# A helical minibinder against acylphosphatase

## How the starting design sits

We begin with a 94-residue minibinder that lays its second and third helices against an acylphosphatase from Erwiniaceae. Every structure and outcome here is a prediction about the interface, and none has been checked by experiment.

The target: MEKIAQKIRVTGRVQGVFFRDSTRQQAETQRLTGYAANLNDGSVEILLQGEPEAVEKVLFWIKAGGPPAARVDSVTCVSCALQETGGFTVR

The starting design: MRERDRRKFEGLIEEYKRALKEKEEVLRELEKNPNTPEDRELIRILRNFVSNARELIEKLEKAVAEGDSSRARLYSELFEYPFERMEERVREVQ

In silico complex, binder last:
């Protein structure tokens, strides 16, 4: 079973709305590793690593707007190399 | 992929395309003359739905054409996300 990694950047009203913690909860439910981090420009950067099906599920949850308080304006994602992580962290 | 499963997925695609077309018409009418902040938010919600639904339809069509049963099942199951999220956000505006 091959694992994949995708690095995702989310813009909009996405900081201060529990986006990172909600993403962690989704990722942990799908047994993904990676991180969710606030960036200085107001966006959130997310790394999702794991089985392709699980990555797709969480990615589409993000694209559909994430947690209730968030407003997602854009989502960009690129494939990337697997990174050494100890689980899924909020940064 | 079994032929029975292929026909099932093709039927789901056509059903979702009809639903997408209905929402595209609503969006087009709203875009003609958005008068209120609520109109602008509904436009944003519908645009997000249309974009996600189109992407999932394309992915399902590709999976069916390639005979990839696992991905076809995945994408067909994800069709509910854009509709459910759209409905939740529309209720919050109203």

On binder helix 2, E55, L56 and K59 gather around target F60. Binder E55 also forms a salt bridge with target K63, whose backbone makes hydrogen bonds with binder N48 and N52. Binder R44 pairs with target D73 while lying against the like-charged target R71.

On helix 3, L74 rests against target E53, E56 and K57, and L78 against target K57 and F60. Farther along, binder R85 hydrogen-bonds to the target backbone from A64 to P67, where a helix gives way to a loop.

Each mutant is built on the current lead, the best design so far, and compared with it. All substitutions are in the binder.

## Helix 3 and the scaffold behind it

Our first mutant, L74Q, is expected to reduce affinity sharply. The leucine lies against target E53, E56 and K57, and with glutamine the binder can no longer be placed reliably. Those charged residues have hydrocarbon stems, which probably suit a nonpolar neighbour better than an amide.

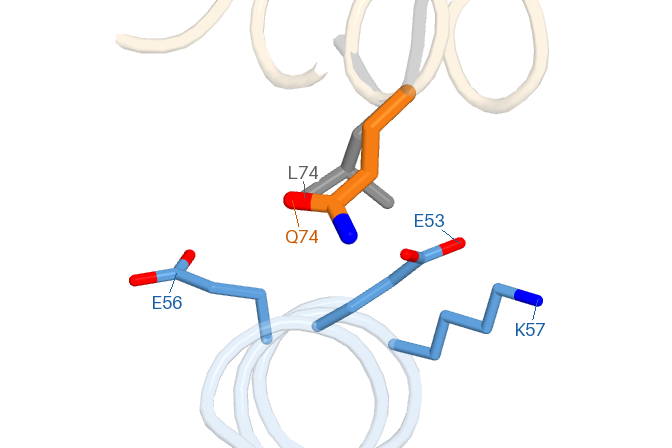
L74Q laid onto the earlier pose, with the old side chain in gray, the new one in orange, and target E53, E56 and K57 in blue. The close-ups each come from a single predicted structure, whose polar contacts are dashed; the text counts only contacts that most of the models share.

Next, R85T underperforms in silico. Arginine bonds to the target backbone and touches target A64, G65 and P68, whereas the threonine mutant has no dependable binding mode. A short, branched side chain may simply lack the reach.

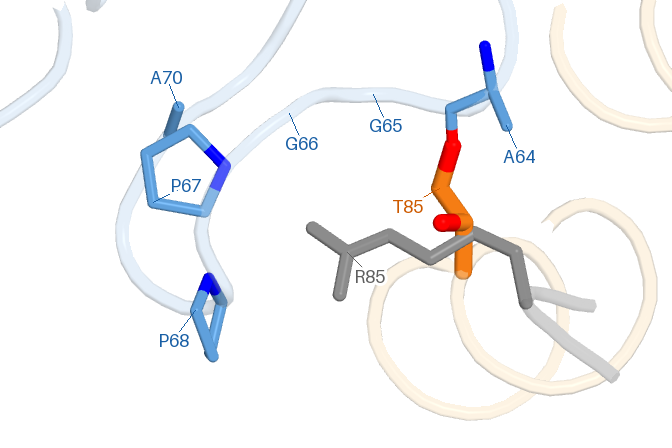
R85T beside target A64 through P68 and A70.

With L30V, predicted binding is improved, and this mutant becomes the current lead. Neither residue at this helix 1 position keeps a contact with the target, and elsewhere binder R85 loses its hold on target G65. The contacts do not explain the gain.

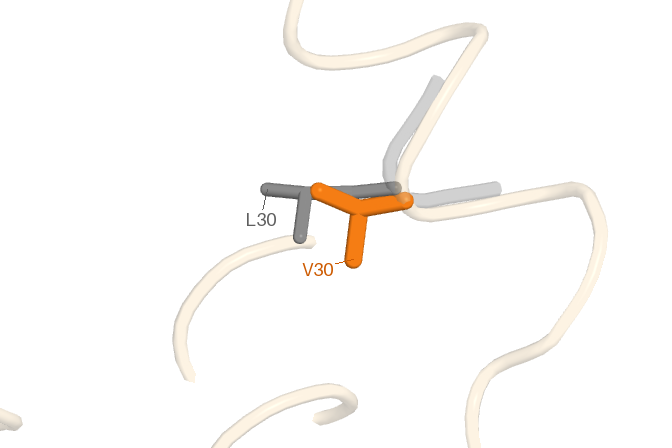
L30V, with no target residue close enough to draw.

## The helix 2 face and its surroundings

K59W is expected to hurt a great deal. The lysine on helix 2 leans against target F60, but with tryptophan no convincing complex emerges. Although aromatic rings often pair well, this large one may not fit beside the phenylalanine, and the lost charge could also matter.

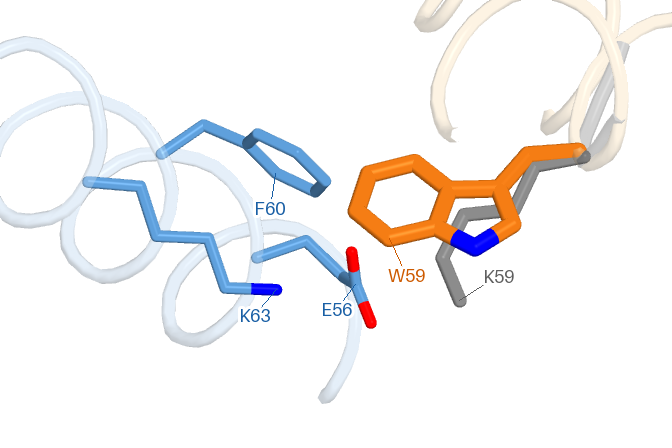
K59W laid onto the earlier pose, near target E56, F60 and K63.

Back on helix 1, A19E outperforms the current lead in silico and is carried forward with L30V. Position 19 has no lasting target contact before or after. Elsewhere, binder L78 replaces Y75 against target E56, and binder Y81 shifts from target A64 to F60. Any benefit seems to be indirect.

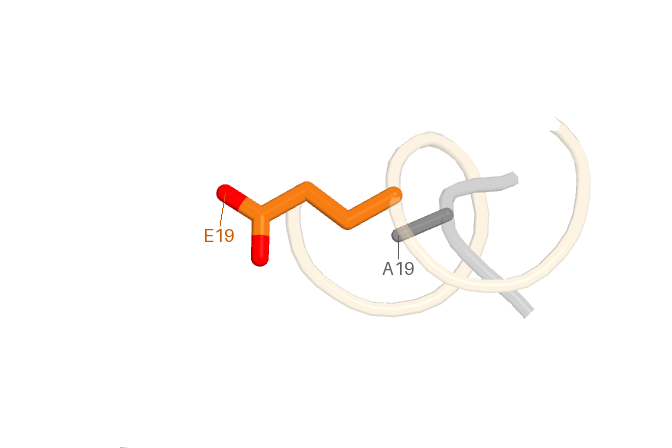
A19E, with no target residue within drawing range.

Predicted binding is greatly reduced by E55W. The glutamate on helix 2 both touches target F60 and pairs with target K63, and the mutant's placement is uncertain. Tryptophan cannot supply that salt bridge, and its bulk may add to the cost.

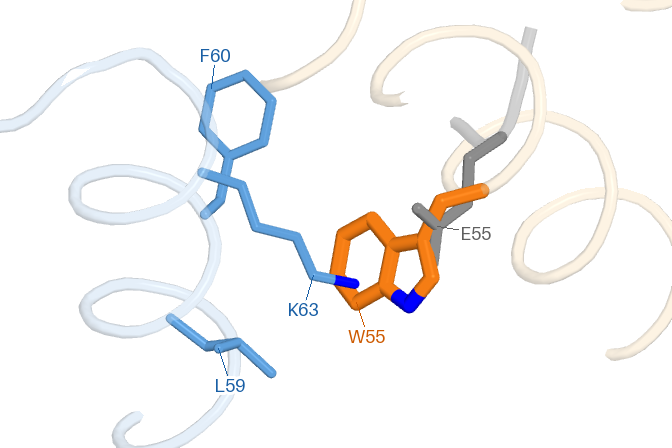
E55W with target L59, F60 and K63.

One helical turn away, N52E is far inferior by the score. Asparagine sits against target K63 and hydrogen-bonds to its backbone; glutamate leaves us without a trustworthy complex. A lysine might seem to invite an acid, but the bond here is to the main chain. It plausibly needs the amide's hydrogen donor, which glutamate lacks.

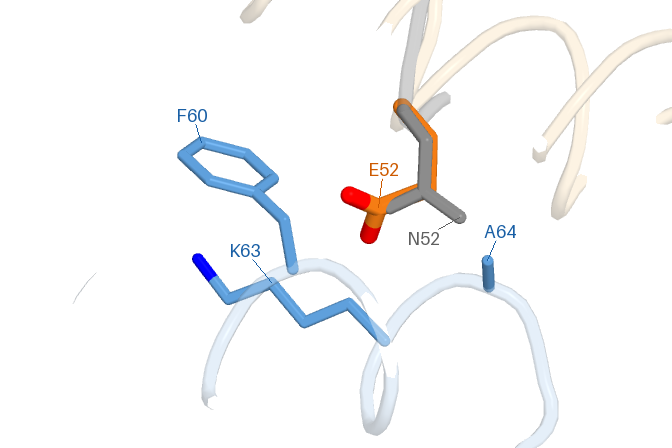
N52E with target F60, K63 and A64.

## The target loop and the patch around K63

The double mutant R85L with R89L underperforms badly in silico. In the current lead, these helix 3 arginines bond to the target backbone, R85 at G66 and P67, and R89 at P67 and A70. Leucine side chains cannot make such bonds, and the model finds no settled arrangement. Lost reach or polarity may be responsible, but we cannot divide the blame between the substitutions.

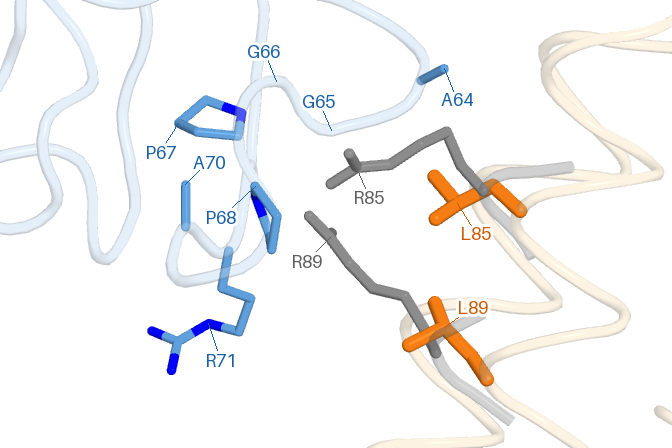
R85L and R89L laid onto the earlier pose, near target A64 through P68, A70 and R71.

E55Y is expected to reduce affinity substantially. The glutamate's contacts with target F60 and K63 give way to a poorly defined complex. Tyrosine and tryptophan fare alike here, which suggests a need for the negative charge, the smaller size, or both.

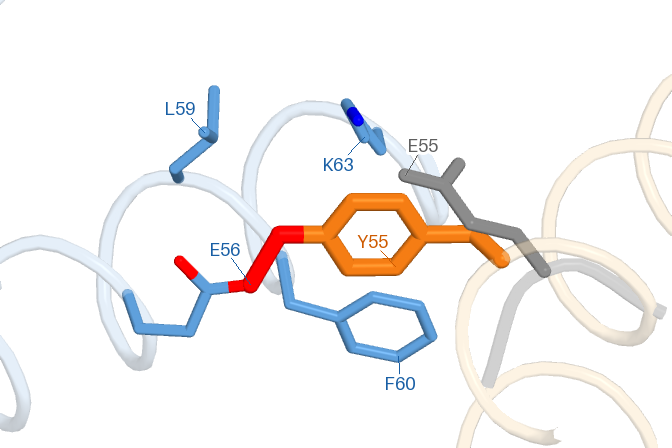
E55Y with target E56, L59, F60 and K63.

For N52Y, predicted binding is much reduced. The ring does find a place against target F60, K63 and A64, but the hydrogen bond to the K63 backbone disappears. Other contacts rearrange too: binder K59 and Y75 engage target E56 as binder L74 and L78 leave it. Taken with N52E, this suggests that the small amide's bond is worth more than broader contact.

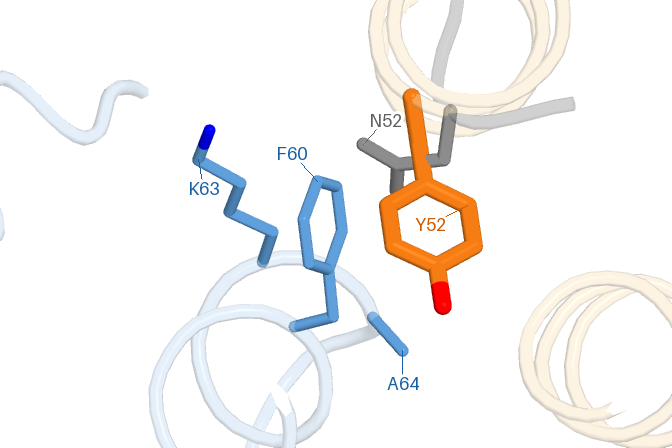
N52Y with target F60, K63 and A64.

## Helix 1 and the helix 3 face

K32E is expected to hurt. Neither lysine nor glutamate at this helix 1 site makes a persistent contact with the target, so the interface offers no explanation for the cost of reversing the charge.

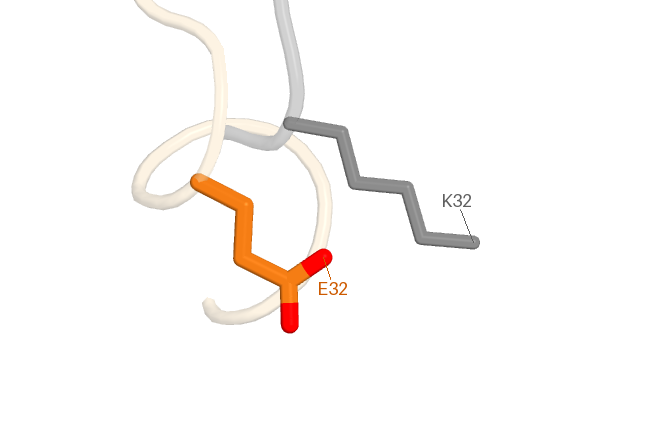
K32E, with no target residue near enough to show.

Together, V26E and P82Q are expected to enhance affinity, and both join the current lead. Position 26, on helix 1, stays out of steady contact. On helix 3, the proline only grazes target A64, while glutamine settles against it and hydrogen-bonds to the backbone of target F60.

Target E56 also trades binder L74 and L78 for a hydrogen bond with binder Y75 and a salt bridge with binder K59, which leaves target F60. The new polar contacts and the removal of a proline from a helix are plausible benefits, but neither substitution is tested alone.

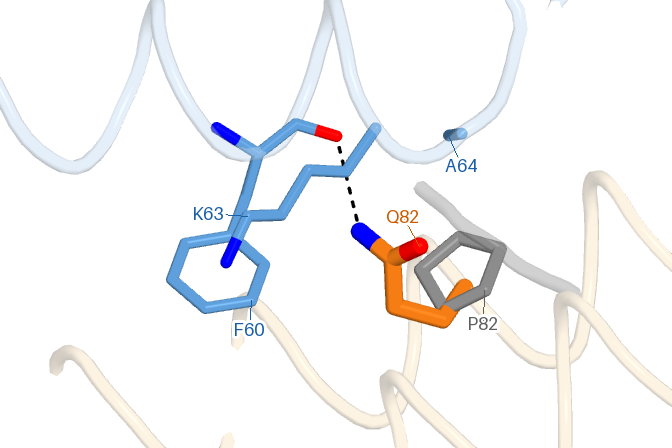
P82Q with target F60, K63 and A64.

L74N proves markedly inferior by the score. In the current lead the leucine touches target E53 and K57, and asparagine retains only E53. A new bond from binder R89 to the backbone of target G66 does not compensate. As with glutamine, an amide seems a poor replacement for nonpolar surface here.

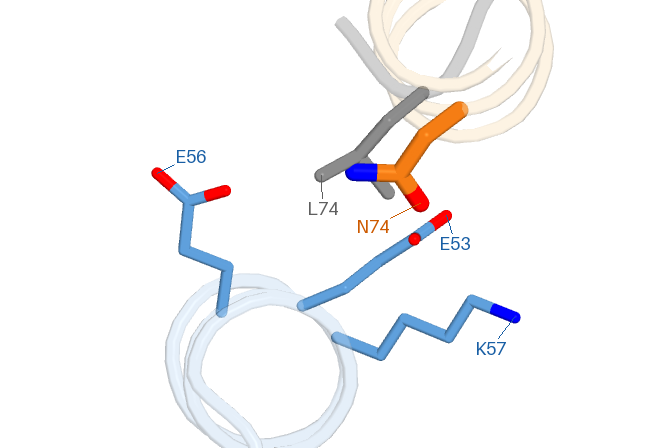
L74N with target E53, E56 and K57.

## Along the target helix to the loop

On helix 2, L56Y is expected to hurt severely. Leucine nestles against target F60, and with tyrosine the binder has no reliable position. The space beside that ring may favor a compact aliphatic group.

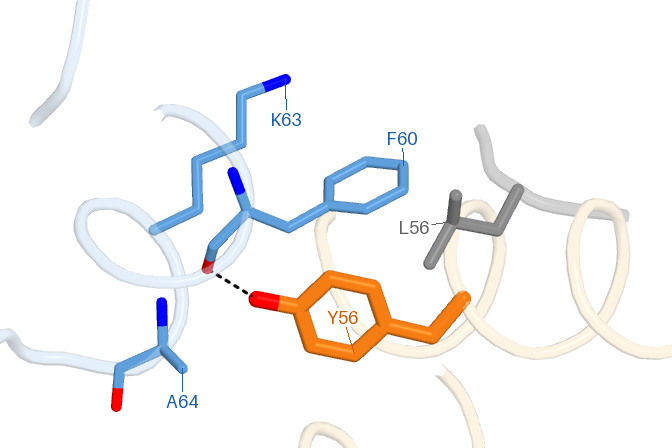
L56Y with target F60, K63 and A64.

R85M leaves predicted binding essentially unchanged, so the current lead keeps its arginine. Methionine preserves the contact with target A64 but gives up the bond to the backbone of target G66. Recall the threonine at this site: a long, flexible chain may matter more than charge, although the surrounding design has changed since that mutant.

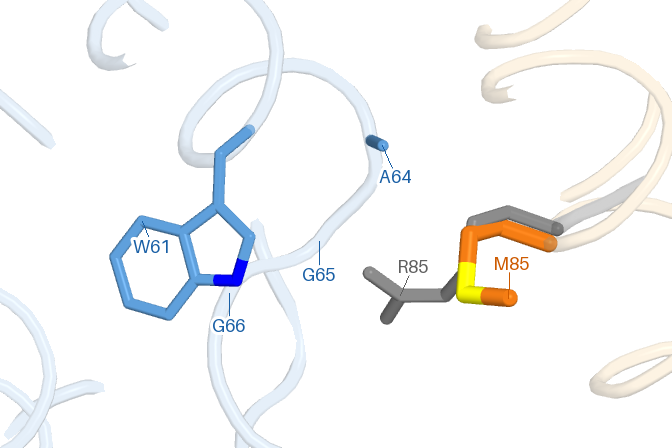
R85M with target W61, A64, G65 and G66.

Combining L74E and L78M on helix 3 is expected to reduce affinity greatly. Methionine keeps the leucine's contact with target F60, whereas glutamate lets go of target E53 and K57. The lost contacts and the earlier single mutants point toward position 74, though we cannot rule out a cost from L78M.

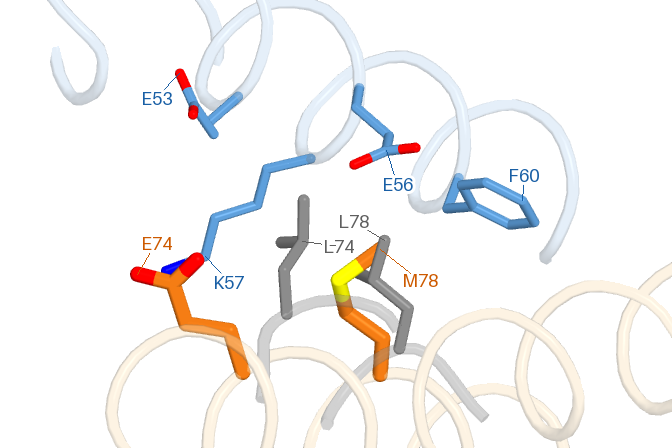
L74E and L78M with target E53, E56, K57 and F60.

In silico, L56H underperforms by a wide margin. Once histidine replaces the leucine against target F60, the complex is no longer predicted with confidence. Histidine and tyrosine are both flat and more polar than leucine, so shape or polarity could account for both results.

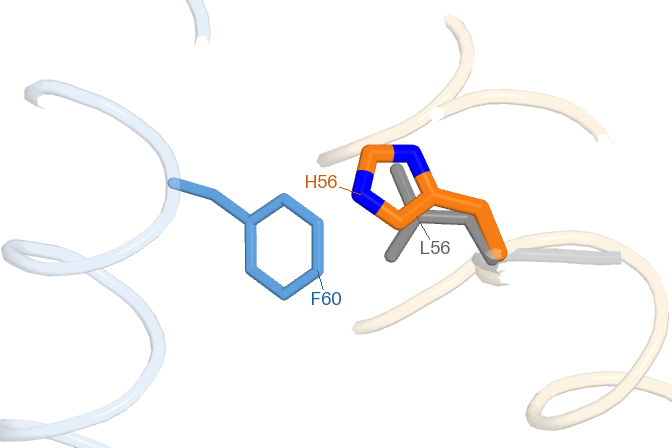
L56H laid onto the earlier pose, beside target F60.

R89E is about level with the current lead by the score and is not kept. The arginine on helix 3 bonds to the backbone of target G65, while glutamate merely brushes target A64. That bond appears dispensable, at least with binder Q82 and R85 in place.

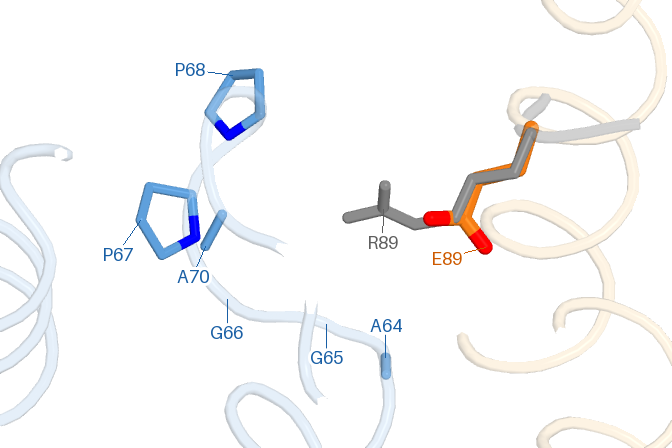
R89E beside target A64 through P68 and A70.

## The whole interface

The best design carries A19E, V26E, L30V and P82Q. It is far superior to the start by the score, and its interface is predicted with confidence.

The final design: MRERDRRKFEGLIEEYKRELKEKEEELREVEKNPNTPEDRELIRILRNFVSNARELIEKLEKAVAEGDSSRARLYSELFEYQFERMEERVREVQ

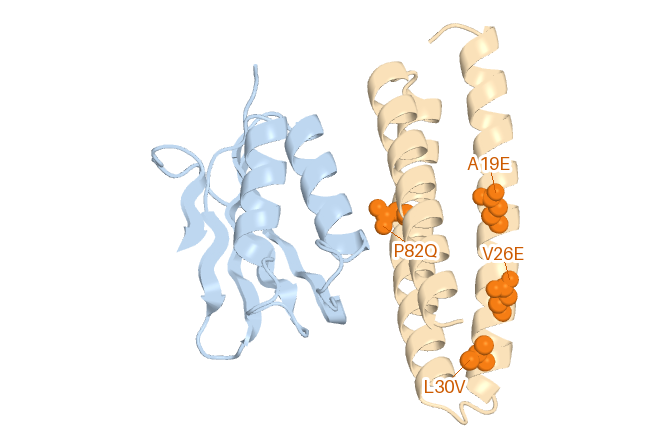
The final complex, with the target in pale blue, the binder in pale orange, and the side chains changed by A19E, V26E, L30V and P82Q as orange spheres.

So what does this target want? On binder helix 2, the predictions favor a close fit around target F60 and K63: leucine at 56 against the ring, glutamate at 55 for the salt bridge, and asparagine at 52 for the backbone hydrogen bond. Lysine at 59 pairs with target E56, as does R71 on binder helix 3. Binder R44, N48, R71, Y75 and Y81 all make contacts, but their importance is untested.

On helix 3, the predictions favor nonpolar leucine at 74, against target E53 and K57, with L78 retained against target F60. Glutamine at 82, favored together with V26E, adds a bond to the target backbone. Position 85 seems to need a long chain that reaches target A64, and position 89 tolerates a charge reversal. Helix 1 matters as well, for reasons the contacts leave open.

The predictions argue against aromatic rings at binder positions 52, 55, 56 and 59, an acid at 52 or 32, polar residues at 74, threonine at 85, and leucines at 85 and 89 together.